Side-chain replacements in a minibinder against a protein-tyrosine-phosphatase

The target is a protein-tyrosine-phosphatase from unclassified Gemmatimonadota.

Target sequence: MADLLLRVRRTPERLLHPFRRRKALEALPERLRPRTLLVLCHGNICRSPFAAALLARELRPLGIAVQSAGFIGFNRPAPAEAIAAAQSHRVDLTSHRSRPVTADVARAADLIVVMDVIQRRLVCERFGRLPSDVIVLGDLDPAAVETRAIHDPVDQSRQVFDEVYERIARCVQELGRVLGSAVG

Starting minibinder: QHFFLSEFQLLLVLAESQLMFGKDSEEYKNFLEILSTITNFSKEEILEAKKIVDENPEYKDLVQQ

The two are predicted to dock like this:
């Protein structure tokens, strides 16, 4: 029962999630309308390009630009399973190429979206951003969650991609709803 | 819903919620009351764990990782 020992020594994410979500949702309407969102993940091939495409579909009509980037990698395509999973959400990743996040892009963005707390720490430390400028995407999930982070599906099955993309879609819908209301 | 936490998990919850709400806030006081109703710990046990977190800053370091 190694899993039980690990569970008793780690943060109880299900307990904390409703409180993290409330704090994140409360903070968003208090901001000035963002003009630029930057969505980050580790490699910019699976999670952030999909999230950014969904956000752009909802927010571009409102004059909000959405970009994505990664902490590593350069000019890499989305994996085949990412392209296939994205089609279920009417997102076409076939032309996507990864790019590394730069200081200019990270400092110019009005709001930064990350997949986990390690990425939030990296953004704040590396680019001097305030924690209040950075959202952990999984905190917005309206469903009950077992993990705070949105899992990296790279090299996993199509089923894992589908599960991760469904979670991203739920979180993006919440973010788009709140930002759309703030501008209306 | 009812959560069964280890003592260590309670300390992590208290540390994160202090950072989230502020240790002197009404939100934090209300959160401590909620914990006694949704966990396996009594109000007295939660206040003792809070004292441990207040006296040991490493718990806040752990939850900020």
């Amino acid at each position: 029962m190694a899993d039980l020992l690990l569970r008793v020594r780690r943060t109880p994410e299900r307990l904390l999630h409703p409180f993290r979500r409330r704090k994140a949702l409360e903070a968003l309407p208090e901001r000035l309308r963002p003009r630029t969102l930057l969505v980050l993940c580790h490699g910019n091939i699976c999670r952030s390009p999909f999230a950014a495409a969904l956000l752009a579909r909802e927010l571009r009509p409102l004059g909000i630009a959405v970009q994505s980037a990664g902490f590593i990698g350069f000019n890499r395509p989305a994996p085949a399973e990412a392209i296939a999973a994205a089609q279920s959400h009417r997102v076409d990743l076939t032309s996507h190429r990864s790019r590394p996040v730069t200081a200019d892009v990270a400092r110019a963005a009005d709001l930064i979206v990350v997949m986990d707390v390690i990425q939030r720490r990296l953004v704040c430390e590396r680019f001097g951003r305030l924690p209040s400028d950075v959202i952990v995407l999984g905190d917005l999930d309206p469903a009950a969650v077992e993990t705070r982070a949105i899992h990296d599906p790279v090299d996993q099955s199509r089923q894992v991609f589908d599960e991760v993309y469904e979670r991203i879609a739920r979180c993006v819908q919440e973010l788009g709803r709140v930002l759309g209301s703030a501008v209306g | 819903q009812h959560f069964f936490l280890s003592e260590f998990q309670l300390l992590l919850v208290l540390a994160e919620s202090q950072l989230m709400f502020g240790k002197d806030s009404e939100e934090y006081k209300n959160f401590l009351e909620i914990l006694s109703t949704i966990t396996n710990f009594s109000k007295e046990e939660i206040l003792e764990a809070k004292k441990i977190v207040d006296e040991n800053p490493e718990y806040k370091d752990l939850v900020q990782q």

All structures and binding outcomes here are predictions, with no experimental measurements behind them.

The first trial is V63->A, in the binder's fourth helix, where the valine makes no lasting contact with the target. With it, the binder is expected to bind more tightly than the starting design. The alanine is also clear of the target, and binder E16 loses its packing against target L16, so the contacts do not explain the gain. This variant becomes the reference, the best design so far, on which later trials build.

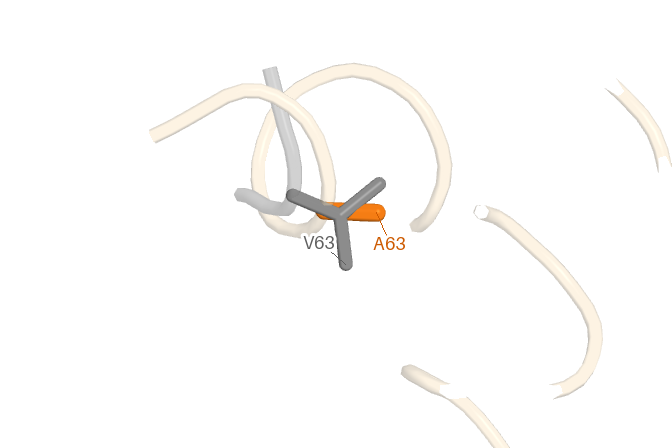
V63->A, with the old side chain gray and the new one orange; target residues, blue in these close-ups, are too distant to appear here. Throughout, dashed lines are the polar contacts of just the one model drawn; only those that persist from model to model count as bonds in the text.

Trial 2 combines Q9->F and L12->H in the binder's first helix with F31->M in its second. Q9 hydrogen-bonds to the backbone of target R7 and R10 and rests on target V8, L12 grazes target R9 to T11, and F31 lies against target F19. The variant is predicted to underperform the reference badly, and has no reliable docked structure. Phenylalanine cannot make the glutamine's hydrogen bonds, though any of the three replacements could be responsible.

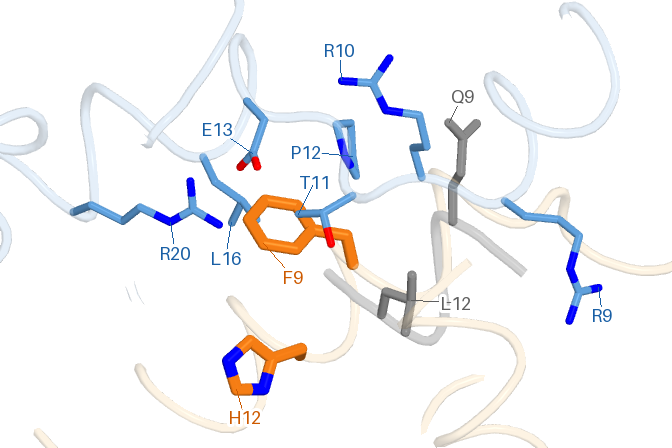
Q9->F and L12->H laid onto the earlier pose, with target R9 to E13, L16 and R20.

Trial 3 makes I34->S in the second helix, where the isoleucine leans on target F19. This is thought to leave the binder less able to bind. Serine only brushes the ring, and the contacts of binder F3, L5 and F8 rearrange. A small polar side chain probably covers the target's phenylalanine less well than a branched hydrocarbon does.

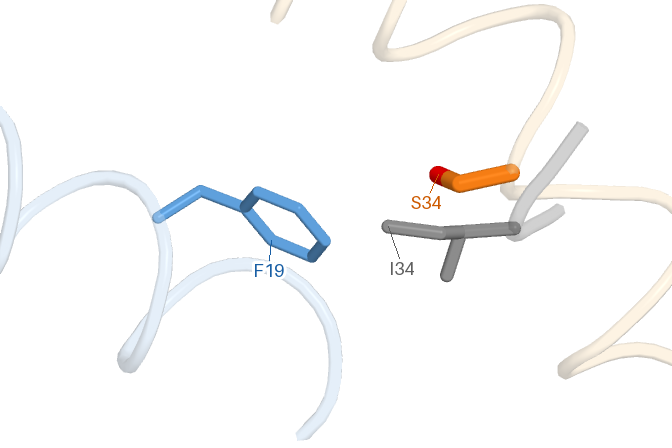
I34->S beside target F19.

Trial 4 replaces three binder phenylalanines through F3->I, F8->I and F31->P. F3, in the N-terminal loop, sits against target R14 and L15, F8 against target R9, and F31 against target F19. Applied to the reference, the set strongly disfavors predicted binding. No trustworthy pose emerges. Losing three broad rings could be costly, and proline may also disrupt the second helix.

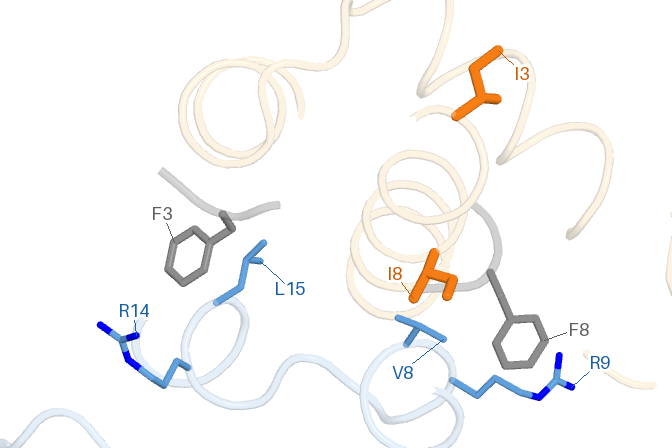
F8->I and F3->I laid onto the earlier pose, with target V8, R9, R14 and L15.

Trial 5 brings together V13->Q, E16->S and F21->I along the first helix. V13 touches target P12 and L16, E16 forms salt bridges with target R20 and R148, and F21 meets target F19 and K23. With these replacements, the binder is expected to bind far less tightly. Its placement is too uncertain to read contacts from. Putting a polar amide against a nonpolar patch, removing a charge and shrinking a ring are all possible causes.

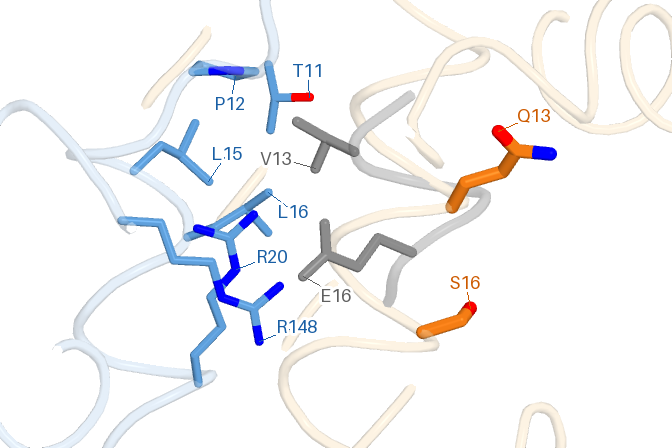
V13->Q and E16->S laid onto the earlier pose, with target T11, P12, L15, L16, R20 and R148.

Trial 6 is D61->E, at a fourth-helix position with no persistent target contact. The variant roughly matches the reference in predicted binding. The glutamate keeps the charge and also stays off the target, which probably explains the indifference. The reference keeps D61.

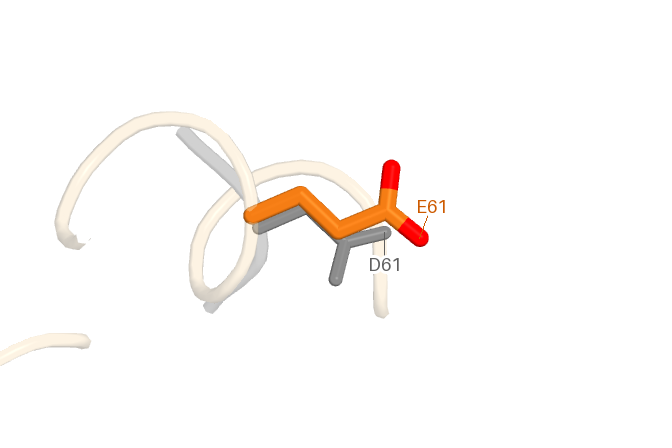
D61->E, with no target residue near enough to draw.

Trial 7 tests Q1->D, F3->E and Q9->W. Binder Q1 skims target R14, F3 covers target R14 and L15, and Q9 bonds to the target backbone on either side of V8. The variant is thought to be much less able to bind, and cannot be docked with confidence. Acids might seem suited to a nearby arginine, but glutamate gives up the ring's nonpolar surface, and tryptophan may be too bulky for the glutamine's place.

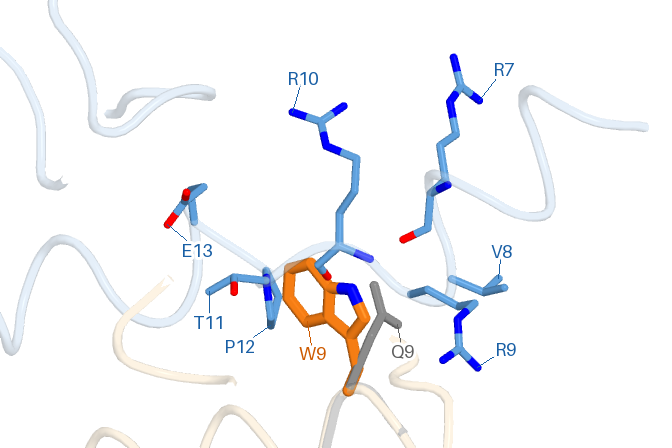
Q9->W laid onto the earlier pose, with target R7 through E13.

Trial 8 combines Q9->E, M20->Q and Q65->R. Besides the backbone bonds of binder Q9, this involves M20, which lies across target F19, R20 and K23, and the terminal Q65, which just reaches target V117. In the prediction, the combination heavily disfavors binding and yields no dependable complex. Glutamate has nearly glutamine's shape but cannot donate a hydrogen bond to a backbone carbonyl, while glutamine is more polar than the methionine it replaces. Either could matter, and the new arginine cannot be excluded.

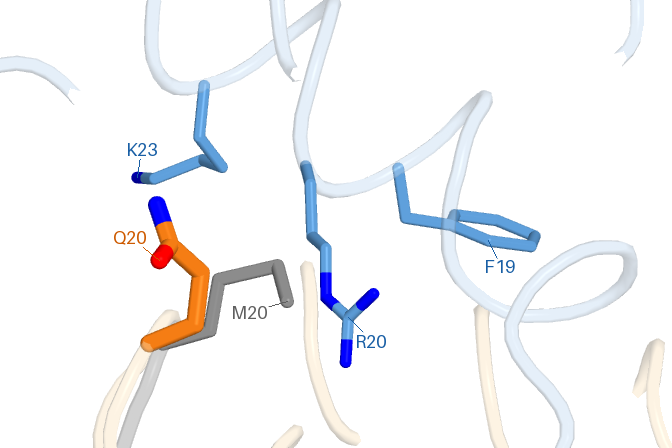
M20->Q laid onto the earlier pose, with target F19, R20 and K23.

Trial 9 makes Q1->F, Q9->R and V13->I. Binder Q1 lightly touches target R14, Q9 holds the backbone of target R7 and R10, and V13 rests on target P12 and L16. With this set, binding is expected to be far weaker. There is no credible pose to inspect. Arginine would bring positive charge to an arginine-rich stretch of the target, and isoleucine might crowd the valine's site, but these effects cannot be separated.

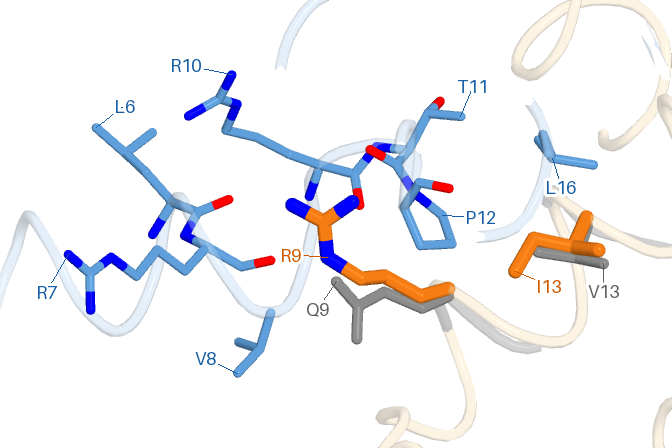
Q9->R and V13->I laid onto the earlier pose, with target L6 to V8, R10 to P12, and L16.

Trial 10 introduces S6->T, E16->A and S17->M. Binder S6, just before the first helix, hydrogen-bonds to the backbone of target V8, E16 pairs with target R20 and R148, and S17 has no regular target contact. This variant is predicted to outbind the reference. A16 now touches target L16, and M17 reaches both target L16 and F19, while T6 loses the hydrogen bond. Binder F3 and L5 pick up target T11, L5 leaves target P12 and L15, and F8 moves from target R9 to V8.

Better burial of the target's leucine and phenylalanine plausibly outweighs the lost polar bonds, since salt bridges near solvent often contribute little. No single replacement can be credited, however, and all three join V63->A in the new reference.

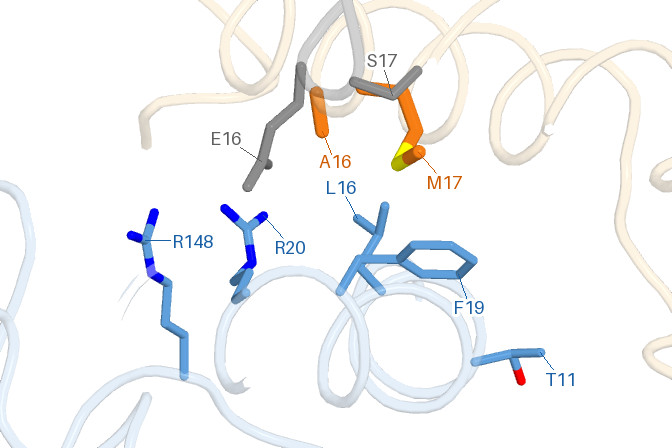
E16->A and S17->M among target T11, L16, F19, R20 and R148.

Trial 11 tests E7->F, V13->A and L47->E. Of these binder residues, only V13 consistently touches the target, at P12. The variant is thought to be about as able to bind as the reference. Alanine still reaches target P12, and F7 and E47 stay off the target. The pose shifts, with binder L5 returning to target P12, F8 to target R9, and Q9 to the backbone of target R7. Position 13 thus seems to tolerate a smaller nonpolar residue, at least in this company. None of these replacements is kept.

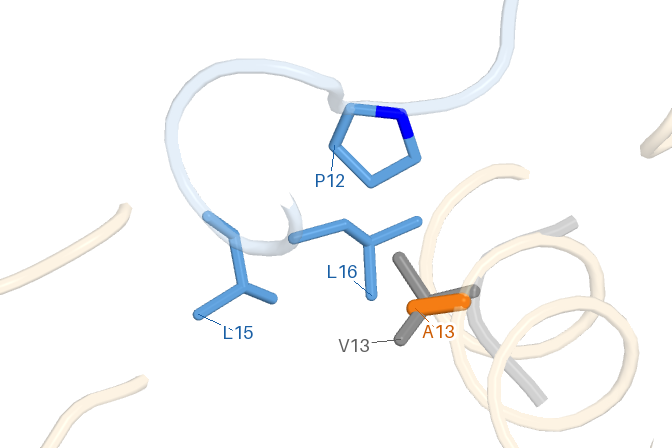
V13->A beside target P12, L15 and L16.

Trial 12 is F3->H alone, at the binder loop residue that now lies against target T11, R14 and L15. Applied to the reference, it strongly disfavors computed binding. The histidine makes no sustained target contact, the pose shifts, and binder F21 comes away from target F19. A smaller, more polar ring apparently cannot stand in for phenylalanine here, and the distant loss suggests that F3 helps position the whole binder.

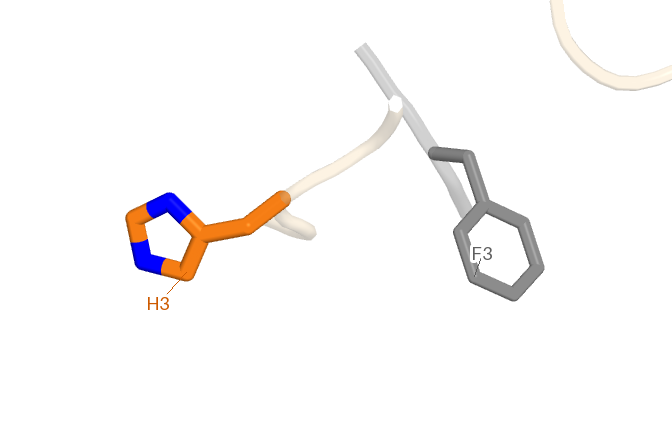
F3->H with the old binder laid onto the new pose, and no target residue close enough to draw.

Trial 13 combines Q1->L, F4->K and F31->Y. Binder Q1 is now free of the target, F4 grazes target T11, and F31 contacts target L15 and F19. With these replacements, the binder is expected to bind less tightly. Tyrosine keeps target F19 and gains a hydrogen bond to target R22, but loses target L15, which binder V13 and L35 now touch. L1 remains free and K4 still grazes target T11. The hydroxyl may pull the ring from a better position, or the loop replacements may carry the cost. The added hydrogen bond is not enough, and the reference stands.

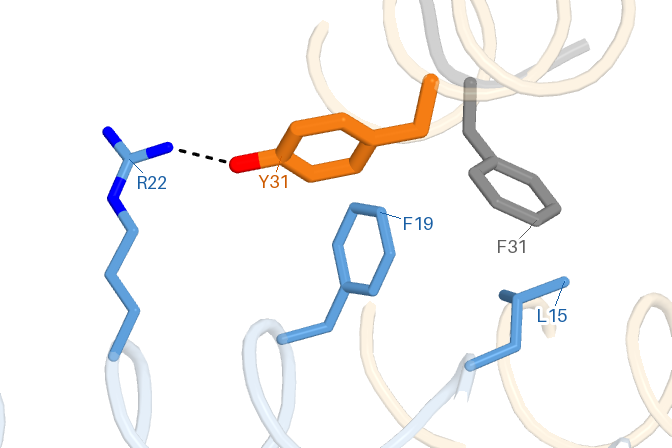
F31->Y with target L15, F19 and R22.

Trial 14 makes F8->W, Q9->I and F21->D. Binder F8 rests on target V8, Q9 bonds to the backbone of that valine and touches target P12, and F21 lies against target F19. The variant falls far below the reference in predicted binding, with no well-determined pose. Isoleucine has no side-chain hydrogen bonding to offer, aspartate is a poor partner for a phenyl ring, and tryptophan needs extra room, so several explanations remain open.

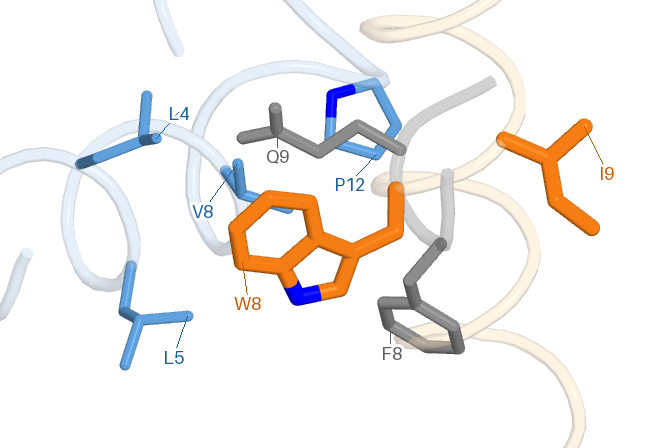
Q9->I and F8->W, with target L4, L5, V8 and P12.

Trial 15 tests L12->P, M20->L and F31->L. Binder L12 brushes target V8 and R9, M20 spans target F19, R20 and K23 with a backbone hydrogen bond to the lysine, and F31 meets target L15 and F19. The variant is thought to be far less able to bind, and the modelling settles on no convincing arrangement. Proline within the first helix could distort the main binding surface, so this says little about either leucine alone.

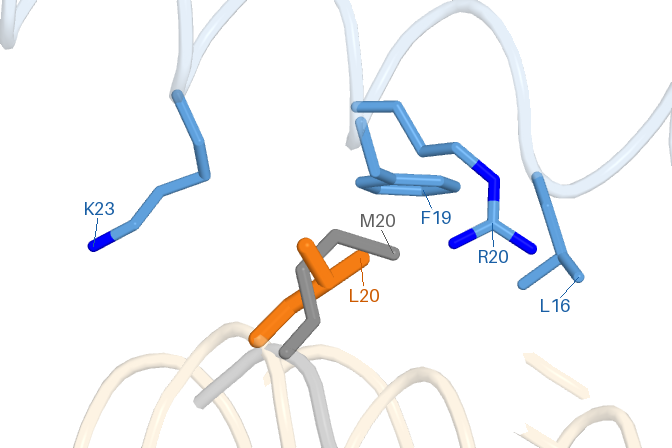
M20->L beside target L16, F19, R20 and K23.

Trial 16 is A16->K, where the binder's alanine sits against target L16. The replacement is predicted to disfavor binding sharply. Lysine keeps that contact and reaches target T11, but places its positive charge near target R20, and the binder's N-terminal contacts rearrange. Repulsion is the likely cause, consistent with glutamate having formed a salt bridge from this position. The reference keeps A16.

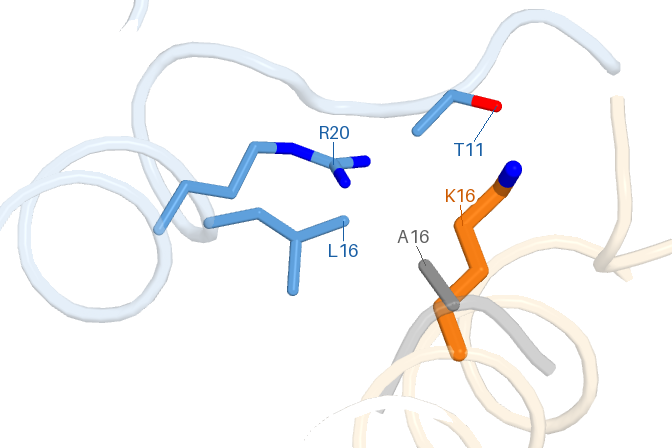
A16->K with target T11, L16 and R20.

The best design overall is the reference from trial 10, carrying S6->T, E16->A, S17->M and V63->A. It has a confidently modelled interface and is predicted to bind far better than the starting design.

Final minibinder: QHFFLTEFQLLLVLAAMQLMFGKDSEEYKNFLEILSTITNFSKEEILEAKKIVDENPEYKDLAQQ

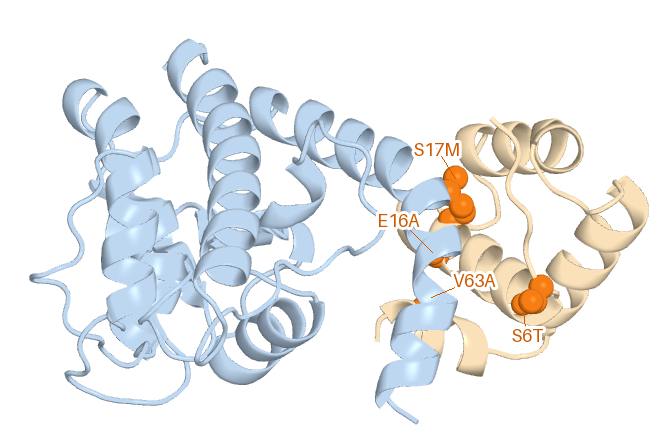
The final complex, with the target pale blue, the binder pale orange and the side chains that differ from the start as orange spheres.

For this target, the predictions favor nonpolar coverage of the helical stretch from V8 to K23. Binder F3 lies against target T11, R14 and L15, and has the clearest individual support, since histidine alone is very costly there. Binder L5 and F8 cover target T11 and V8, and a small nonpolar residue at binder position 13 meets target P12. Binder A16 and M17 cover target L16, while M17, M20, F21 and F31 gather around target F19, calling for flexible hydrophobic chains and phenyl rings. Isoleucine is also preferred to serine at binder position 34, although it is not a steady contact in the final model.

The modelled hydrogen bonds run from binder Q9 to the backbone of target V8, and from the backbone of binder M20 and L62 to target K23 and R9. Glutamine is the prudent choice at position 9, because every variant replacing it loses its pose, though each also carries other replacements.

The predictions argue against positive charge at binder position 16, against polar substitutes for the hydrophobic contacts at positions 3 and 34 and, less directly, against prolines within the contact helices. They also suggest that salt bridges to target R20 and R148 are dispensable when the neighboring L16 and F19 are well covered.